Scientist: The target is a bacterial PilT protein domain protein. Its binding site is formed mostly by helices and loops, mixing hydrophobic side chains with charged ones.

Target sequence: MKLLLDTHVLIWVFDGSADLATTAKEVIADGRNEVFVSAVTAWEIAIKRSLGKLELRGDYQRGLTLYRFTPLAISTEHALATETLPPHHADPFDRLLIAQATLEGLTIISRDARFADYGVELIKA

Starting minibinder sequence: MKKTLKKYLKKLKKAVKKFEKGEISFKELVDIVARAGLGALLMDDVEKIFKLLEKVNYYYEKYLKEKSEKSKKEAEEKVKKAIKVFEEEIKKQ

Modelled complex:
């Protein structure tokens, strides 16, 4: 499977939190799955850290490499696709993740059940 | 030895055997070590697993930068050795 982590899931993985559902842990732990982390998540984390609202354990890029997560760039096509999404979310970070998952054929891992309302495949975290 | 460590070690041994038989690539072996290691760390925060992942990542980064087949094989052997040392350390506990 090709998986896309939302920002909260990545933070939980880096912090070693036990809050992730067993199903989410199993698919992430399966080395046959590709696990993508969007530049959207890097951007959201950078904003929160600059505001003093988030401390992350360790280096962001080293964490991606250590766990063999694949960085996913934001394209112009990804950004423009957010315009036509239904208005279920106000959060621009989440809307961009949905657009990327739709265009790249990725399954989202998230605790937010509302991702499924856009027709993307969802594994609940 | 913890149940989580026994399960992780079993996965590592299986992956090494498949790699030696040519059934998986070196990249696939490294991906298995890292992801199964993450899965174990999400169950139990075990320092020995984290140290193994750091060693494997270090040698895989060298592998990706090396241009000669001799140097690439040396990195592969270093990863296999790190896994074997990890196994020996776990079995002594």
């Amino acid at each position: 499977m090709k998986l896309l982590l939302d920002t909260h899931v990545l933070i939980w993985v880096f912090d070693g939190s036990a809050d992730l559902a067993t199903t989410a842990k199993e698919v992430i732990a399966d080395g046959r799955n590709e696990v993508f982390v969007s530049a959207v998540t890097a951007w959201e984390i950078a904003i929160k850290r600059s505001l003093g609202k988030l401390e992350l354990r360790g280096d962001y890029q080293r964490g991606l490499t250590l766990y063999r997560f694949t960085p996913l760039a934001i394209s112009t096509e990804h950004a423009l696709a957010t315009e036509t999404l239904p208005p279920h979310h106000a959060d621009p970070f989440d809307r961009l993740l949905i657009a990327q998952a739709t265009l790249e054929g990725l399954t989202i891992i998230s605790r937010d059940a509302r991702f499924a309302d856009y027709g993307v495949e969802l594994i609940k975290a | 030895m913890k149940k989580t460590l026994k399960k992780y070690l079993k996965k590592l041994k299986k992956a090494v055997k498949k790699f030696e038989k040519g059934e998986i690539s070196f990249k696939e072996l490294v991906d298995i070590v890292a992801r199964a290691g993450l899965g174990a760390l999400l169950m139990d925060d075990v320092e020995k697993i984290f140290k193994l992942l750091e060693k494997v990542n270090y040698y895989y980064e060298k592998y990706l930068k090396e241009k000669s087949e001799k140097s690439k094989k040396e990195a592969e052997e270093k990863v296999k050795k790190a896994i074997k040392v990890f196994e020996e350390e776990i079995k002594k506990q």

Colleague: The structures and binding effects we discuss are all computed, not measured. The binder's second and third helices lie against the site, around target Leu66, Tyr67 and Arg68. We compare each candidate with the reference, the best design so far, and keep substitutions only when they improve on it.

Scientist: Does Ala34Ile damage the interface?

Colleague: Yes, predicted binding suffers greatly. Binder Ala34, on helix 2, sits against target Tyr67 and Arg68, and with isoleucine no reliable complex emerges. There is probably too little room for a larger side chain.

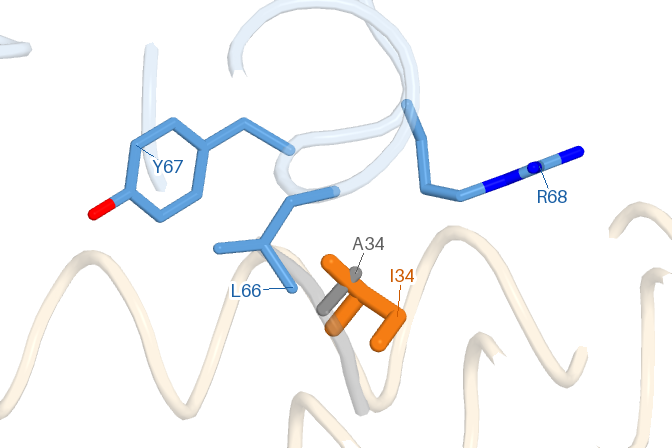
Ala34Ile beside target Leu66, Tyr67 and Arg68, with the old side chain gray, the new one orange and target residues blue. Each close-up shows one of several predicted models, with close polar atoms joined by dashes; the text counts only contacts that most of the models share.

Scientist: Suppose I claim Leu53Ile makes a better binder. Do you agree?

Colleague: I disagree; it is predicted to bind far worse. Binder Leu53, on helix 3, rests on target Leu66 and Tyr67, while the candidate has no dependable placement. Isoleucine is similarly hydrophobic but branches nearer the backbone, so shape seems to matter.

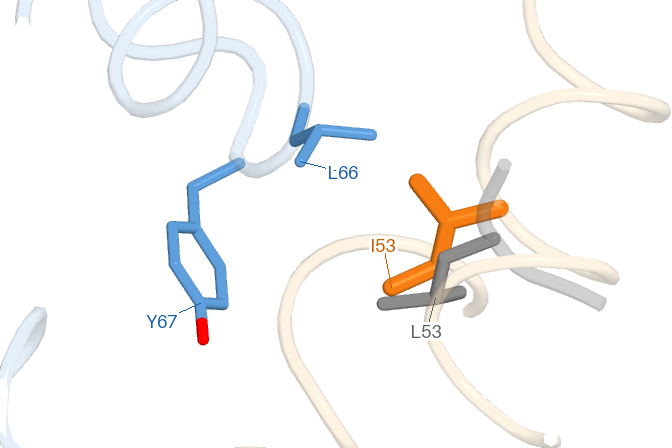
Leu53Ile beside target Leu66 and Tyr67.

Scientist: With Asn57Met/Glu61Phe, would the binder hold on more firmly?

Colleague: No, far less firmly, by prediction. On helix 3, Asn57 lies against target Thr65 and Leu66, and Glu61 grazes that threonine. Making both hydrophobic leaves the docking uncertain, and either could be responsible.

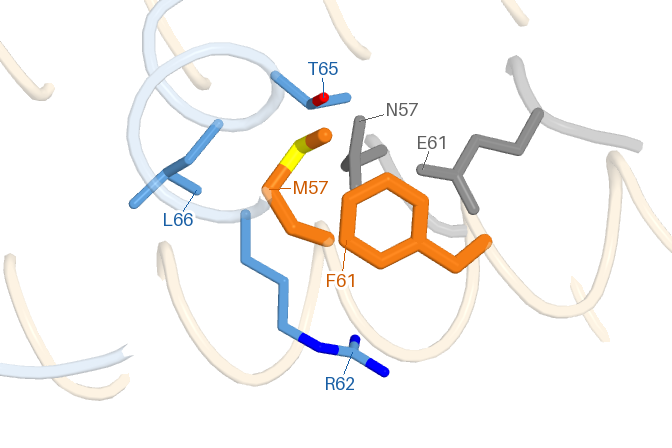
Asn57Met/Glu61Phe near target Arg62, Thr65 and Leu66.

Scientist: Should Val30Asp/Arg35Glu be avoided?

Colleague: Yes, computed binding drops sharply, with no convincing complex. Binder Arg35 hydrogen-bonds to the backbone of target Asn33, Tyr67 and Arg68, while binder Val30 only brushes target Arg68. Glutamate cannot donate those bonds, a plausible cause, though the aspartate may contribute.

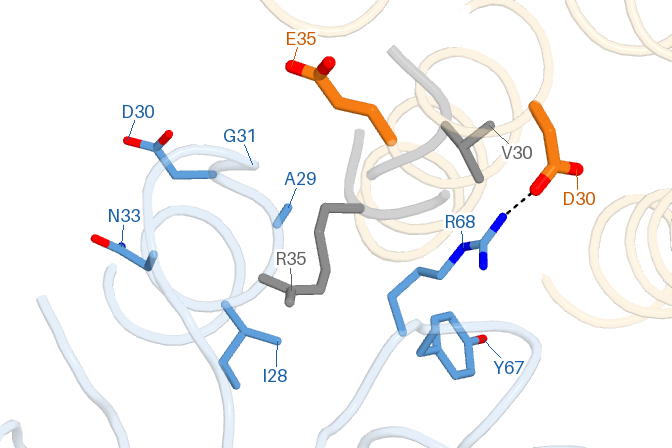
Val30Asp/Arg35Glu with target residues including Asp30, Asn33, Tyr67 and Arg68.

Scientist: Tell me whether Lys13Glu gains or loses affinity.

Colleague: It gains predicted affinity and becomes the reference. Neither lysine nor glutamate at this helix 1 position keeps a steady contact with the target, so the contacts don't explain the gain.

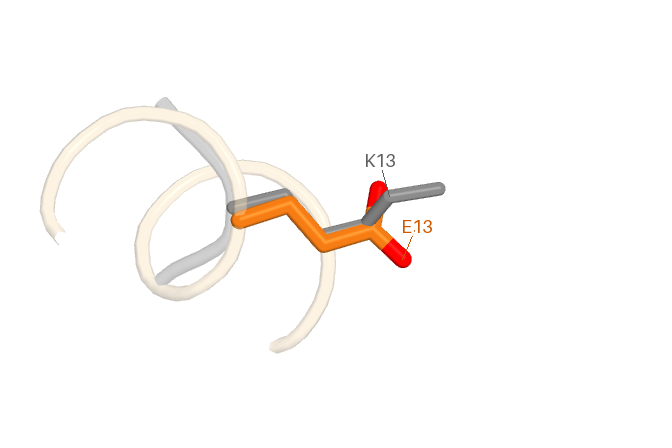
Lys13Glu, with no target residue near enough to draw.

Scientist: Can you tell me whether Leu41Trp harms the interface?

Colleague: Yes, binding is expected to suffer badly. Leu41, on helix 2, only skims target Tyr67, and tryptophan settles against it. However, binder Leu38 loses target Phe69, and binder Ala36 loses its backbone hydrogen bond with target Ala29. Other contacts form, but the large ring may disturb its neighbours' fit.

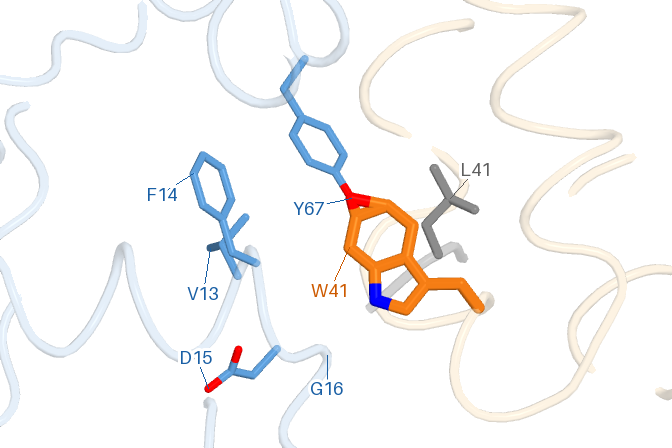
Leu41Trp near target Val13, Gly16 and Tyr67, with the old binder laid onto the new pose.

Scientist: Met43Phe/Leu52Ile binds better than the reference: agree or disagree?

Colleague: Agree, it is predicted to bind better, and both substitutions join Lys13Glu in the reference. Binder Met43 hardly reaches target Lys25, whereas phenylalanine lies across target Thr22, Lys25 and Glu26, probably against their carbon portions. Binder Tyr8 and Leu41 gain packing, and binder Leu42 gains a backbone hydrogen bond to target Lys25, although binder Ala36 loses its own. Position 52 makes no steady contact either way, but its share cannot be separated out.

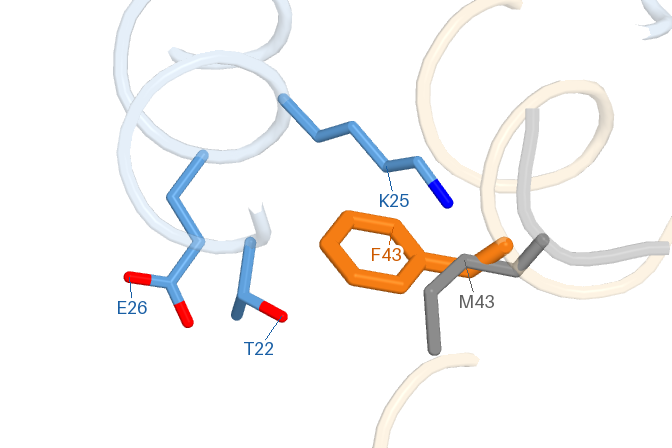
Met43Phe beside target Thr22, Lys25 and Glu26.

Scientist: Would Lys81Glu give a firmer hold?

Colleague: No, the modelled hold is far weaker. Lys81, on helix 4, has no lasting target contact, yet reversing its charge leaves the binder without a reliable placement. The contacts offer no explanation.

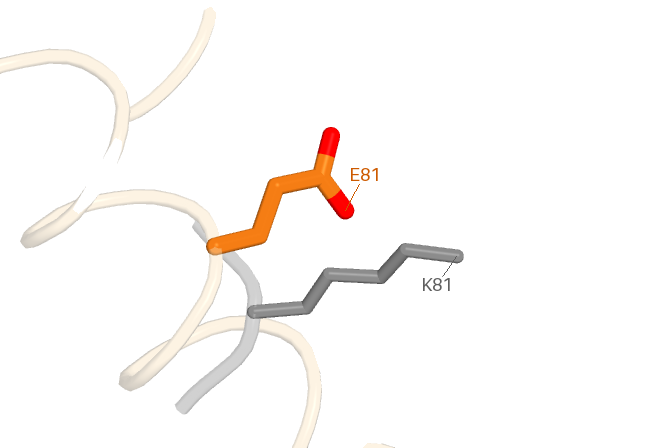
Lys81Glu laid onto the earlier design's pose, with no target residue close enough to draw.

Scientist: Is Val30Asp/Leu38Asp something to avoid?

Colleague: Yes, predicted binding falls steeply, and no clear docking emerges. Binder Leu38 nestles among target Val13, Tyr67 and Phe69, where burying a charge would probably be costly. Binder Val30 is marginal to the interface, but its substitution could also matter.

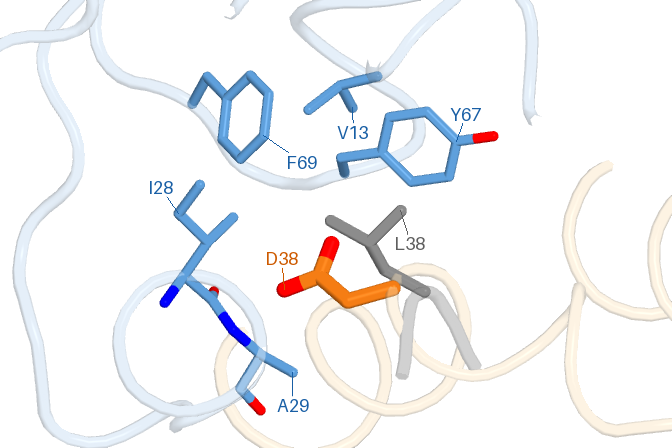
Leu38Asp laid onto the earlier design's pose, near target Val13, Tyr67 and Phe69.

Scientist: Does Ala36Met/Glu54Leu gain or lose affinity?

Colleague: It loses much of its computed affinity, and the arrangement becomes uncertain. Binder Glu54 forms a salt bridge with target Arg62 that leucine cannot make. Binder Ala36 lightly touches target Ala29, where methionine might crowd. Either could account for the loss.

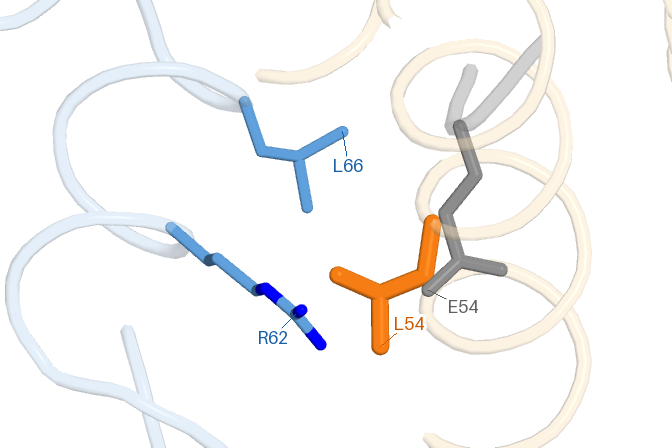
Glu54Leu beside target Arg62 and Leu66.

Scientist: Is Ala34Phe/Tyr60Glu damaging to the interface?

Colleague: Yes, predicted binding suffers severely, with no trustworthy complex. Binder Ala34 and Tyr60 both lie against target Arg68. Crowding at position 34 would fit the isoleucine result, but removing the tyrosine ring may hurt too.

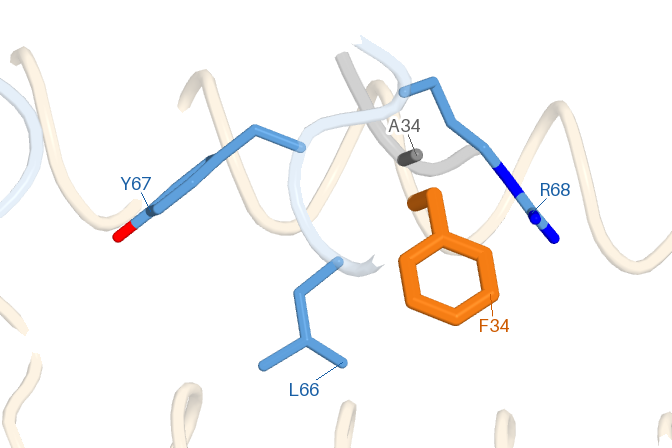
Ala34Phe beside target Leu66, Tyr67 and Arg68.

Scientist: Say I claim Asp31Glu/Phe50Ile beats the reference. Would you agree?

Colleague: No, it is modelled to bind far worse. Glutamate at binder position 31 still touches target Arg68 but loses aspartate's salt bridge, and isoleucine at 50 loses phenylalanine's contact with target Leu66. Binder Asn57 and Glu61 pick up polar contacts with target Arg68, apparently without compensating. Side-chain reach may matter at both substituted positions.

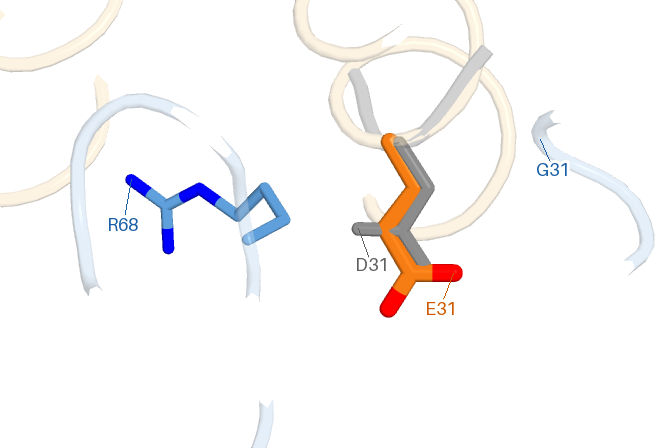
Asp31Glu beside target Gly31 and Arg68.

Scientist: With Leu38Tyr, would the binder grip more tightly?

Colleague: No, the expected grip is far looser. Leucine fits against target Val13, Tyr67 and Phe69, whereas the tyrosine candidate cannot be placed with confidence. Its ring and hydroxyl may be too bulky and polar for that patch.

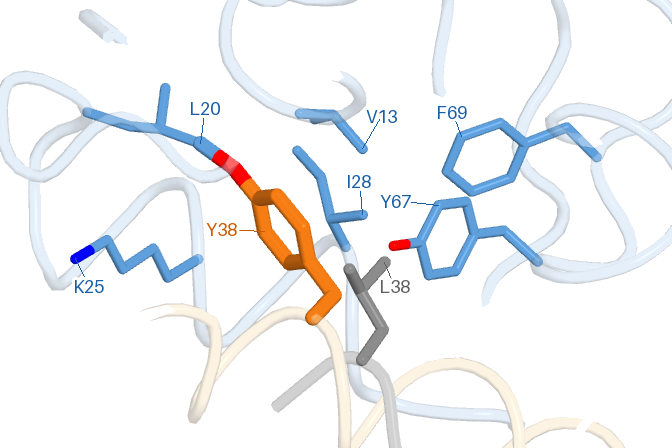
Leu38Tyr among target residues including Val13, Ile28, Tyr67 and Phe69.

Scientist: Should we steer clear of Lys11Glu?

Colleague: Yes, modelled binding drops heavily. Lys11, on helix 1, just reaches target Asp30; glutamate makes no steady contact. Binder Arg35 also loses its packing and hydrogen bond with that aspartate. Charge repulsion may unsettle the area, despite a new salt bridge from binder Lys7 to target Glu26.

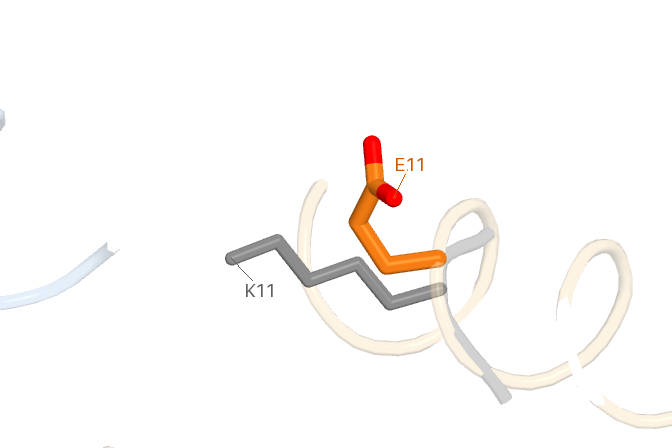
Lys11Glu, with the old binder laid onto the new pose and no target residue near enough to draw.

Scientist: Tell me which way affinity goes with Leu38Phe.

Colleague: Predicted affinity falls a long way. The ring keeps target Val13 and Tyr67 and adds Leu20, Ile28 and Ala29, but loses Phe69. The binder shifts, and its Leu42 comes away from target Lys25. As with tyrosine, excess bulk seems a likely cause.

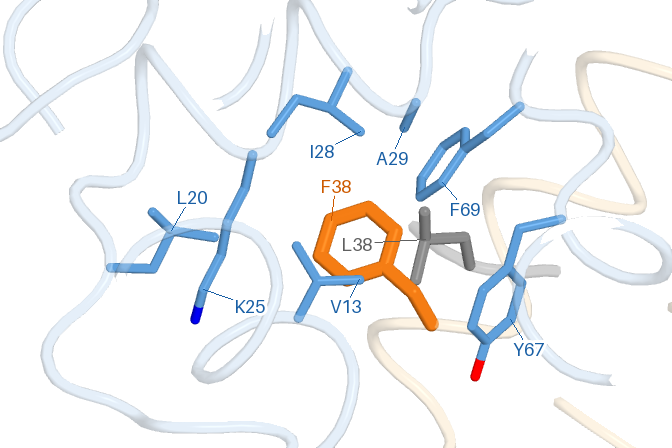
Leu38Phe among target residues including Val13, Leu20, Ile28, Tyr67 and Phe69.

Scientist: Does Leu41Phe/Glu61Leu hurt the interface?

Colleague: Yes, binding is predicted to suffer. Binder position 41 trades target Tyr67 for Asp15 and Gly16, and binder position 61 loses its faint touch on target Thr65. Target Tyr67 also loses binder Leu53 while gaining binder Phe50. That rearranged packing may be the cost, though neither substitution is isolated.

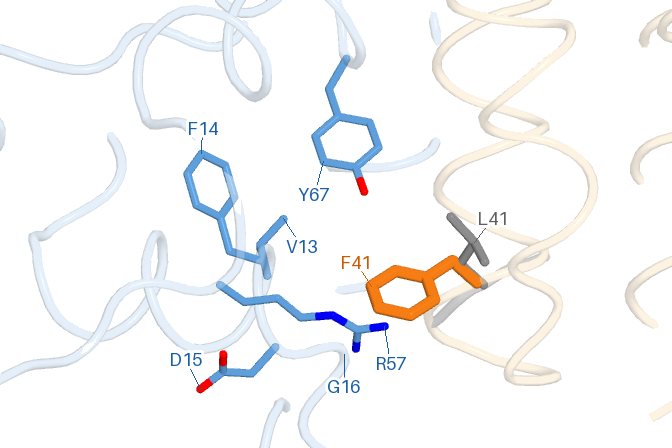
Leu41Phe near target residues including Asp15, Gly16 and Tyr67.

Scientist: Leu53Trp improves on the reference: agree or disagree?

Colleague: Disagree; computed binding is far worse. Tryptophan keeps target Leu66, hydrogen-bonds to its backbone and reaches target Arg68. But it gives up target Tyr67, as does binder Leu41. Together with the isoleucine result, this suggests the spot suits leucine's particular shape.

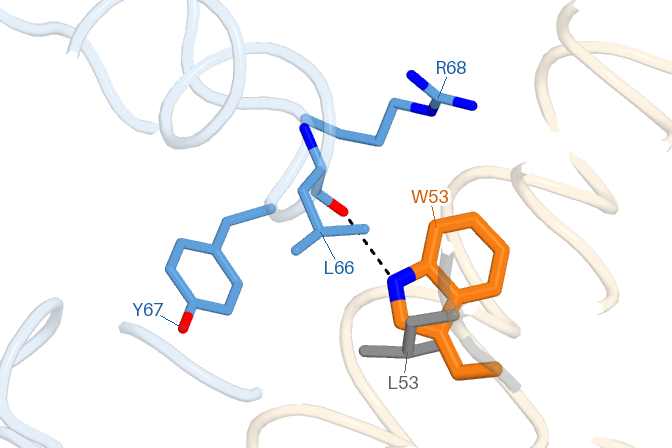
Leu53Trp beside target Leu66, Tyr67 and Arg68.

Scientist: Would Tyr8Trp/Leu41Met hold the target more firmly?

Colleague: No, about as firmly as before in the prediction, so the reference stays. Tryptophan preserves the contact with target Ala29, and methionine the one with target Tyr67. Binder Leu42 loses its hydrogen bond to target Lys25 but gains contact with target Gly16. Similar chemistry seems to do similar work.

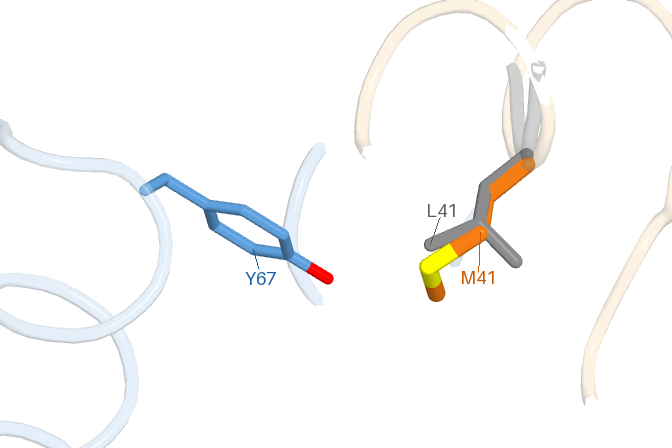
Leu41Met beside target Tyr67.

Scientist: Should Tyr60Arg be avoided?

Colleague: Yes, predicted binding drops greatly. Arginine at this helix 3 position still lies against target Arg68, as tyrosine does, but brings two positive charges together. Repulsion probably outweighs the salt bridge gained between binder Lys7 and target Glu26.

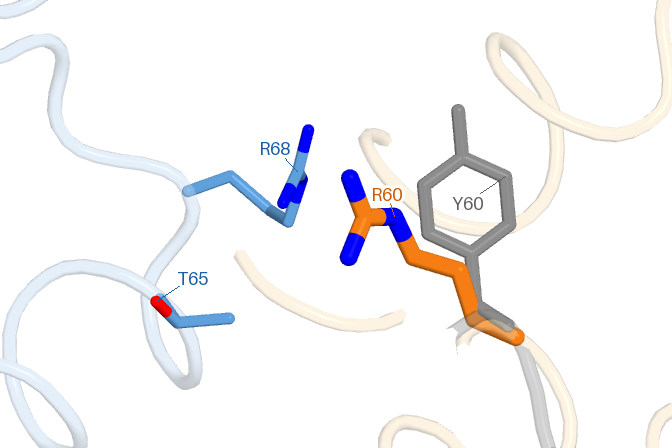
Tyr60Arg beside target Thr65 and Arg68.

Scientist: Which design is best overall?

Colleague: The one carrying Lys13Glu/Met43Phe/Leu52Ile. It is predicted to bind far better than the start, with a confidently modelled interface.

Final sequence: MKKTLKKYLKKLEKAVKKFEKGEISFKELVDIVARAGLGALLFDDVEKIFKILEKVNYYYEKYLKEKSEKSKKEAEEKVKKAIKVFEEEIKKQ

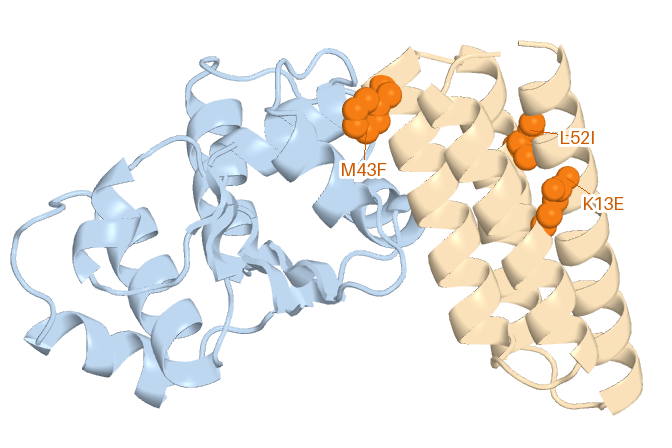
The final complex, with the target pale blue, the binder pale orange and the Lys13Glu/Met43Phe/Leu52Ile side chains as orange spheres.

Scientist: So what does this target want from a binder?

Colleague: On binder helix 2, the predictions favor a small Ala34, Arg35 for hydrogen bonds to the target's backbone, and Leu38 for the hydrophobic patch of target Val13, Tyr67 and Phe69. Binder position 41 suits leucine and appears to tolerate methionine. Binder Phe43, introduced along with Ile52, adds an aromatic face near target Lys25.

On helix 3, they favor hydrophobic Phe50 and Leu53 against target Leu66, and acidic Glu54 opposite target Arg62. Target Arg68 is best met by binder Asp31's charge and binder Tyr60's ring. Several of these preferences rest on paired substitutions, so they are less certain.

They disfavor bulk at binder position 34, aromatic rings at 38, 41 and 53, isoleucine at 53, positive charge at 60 and negative charge at 11. Extra contacts often fail to pay when they displace existing ones. Charge changes away from the interface need judging individually, since glutamate is favored at 13 and strongly disfavored at 81.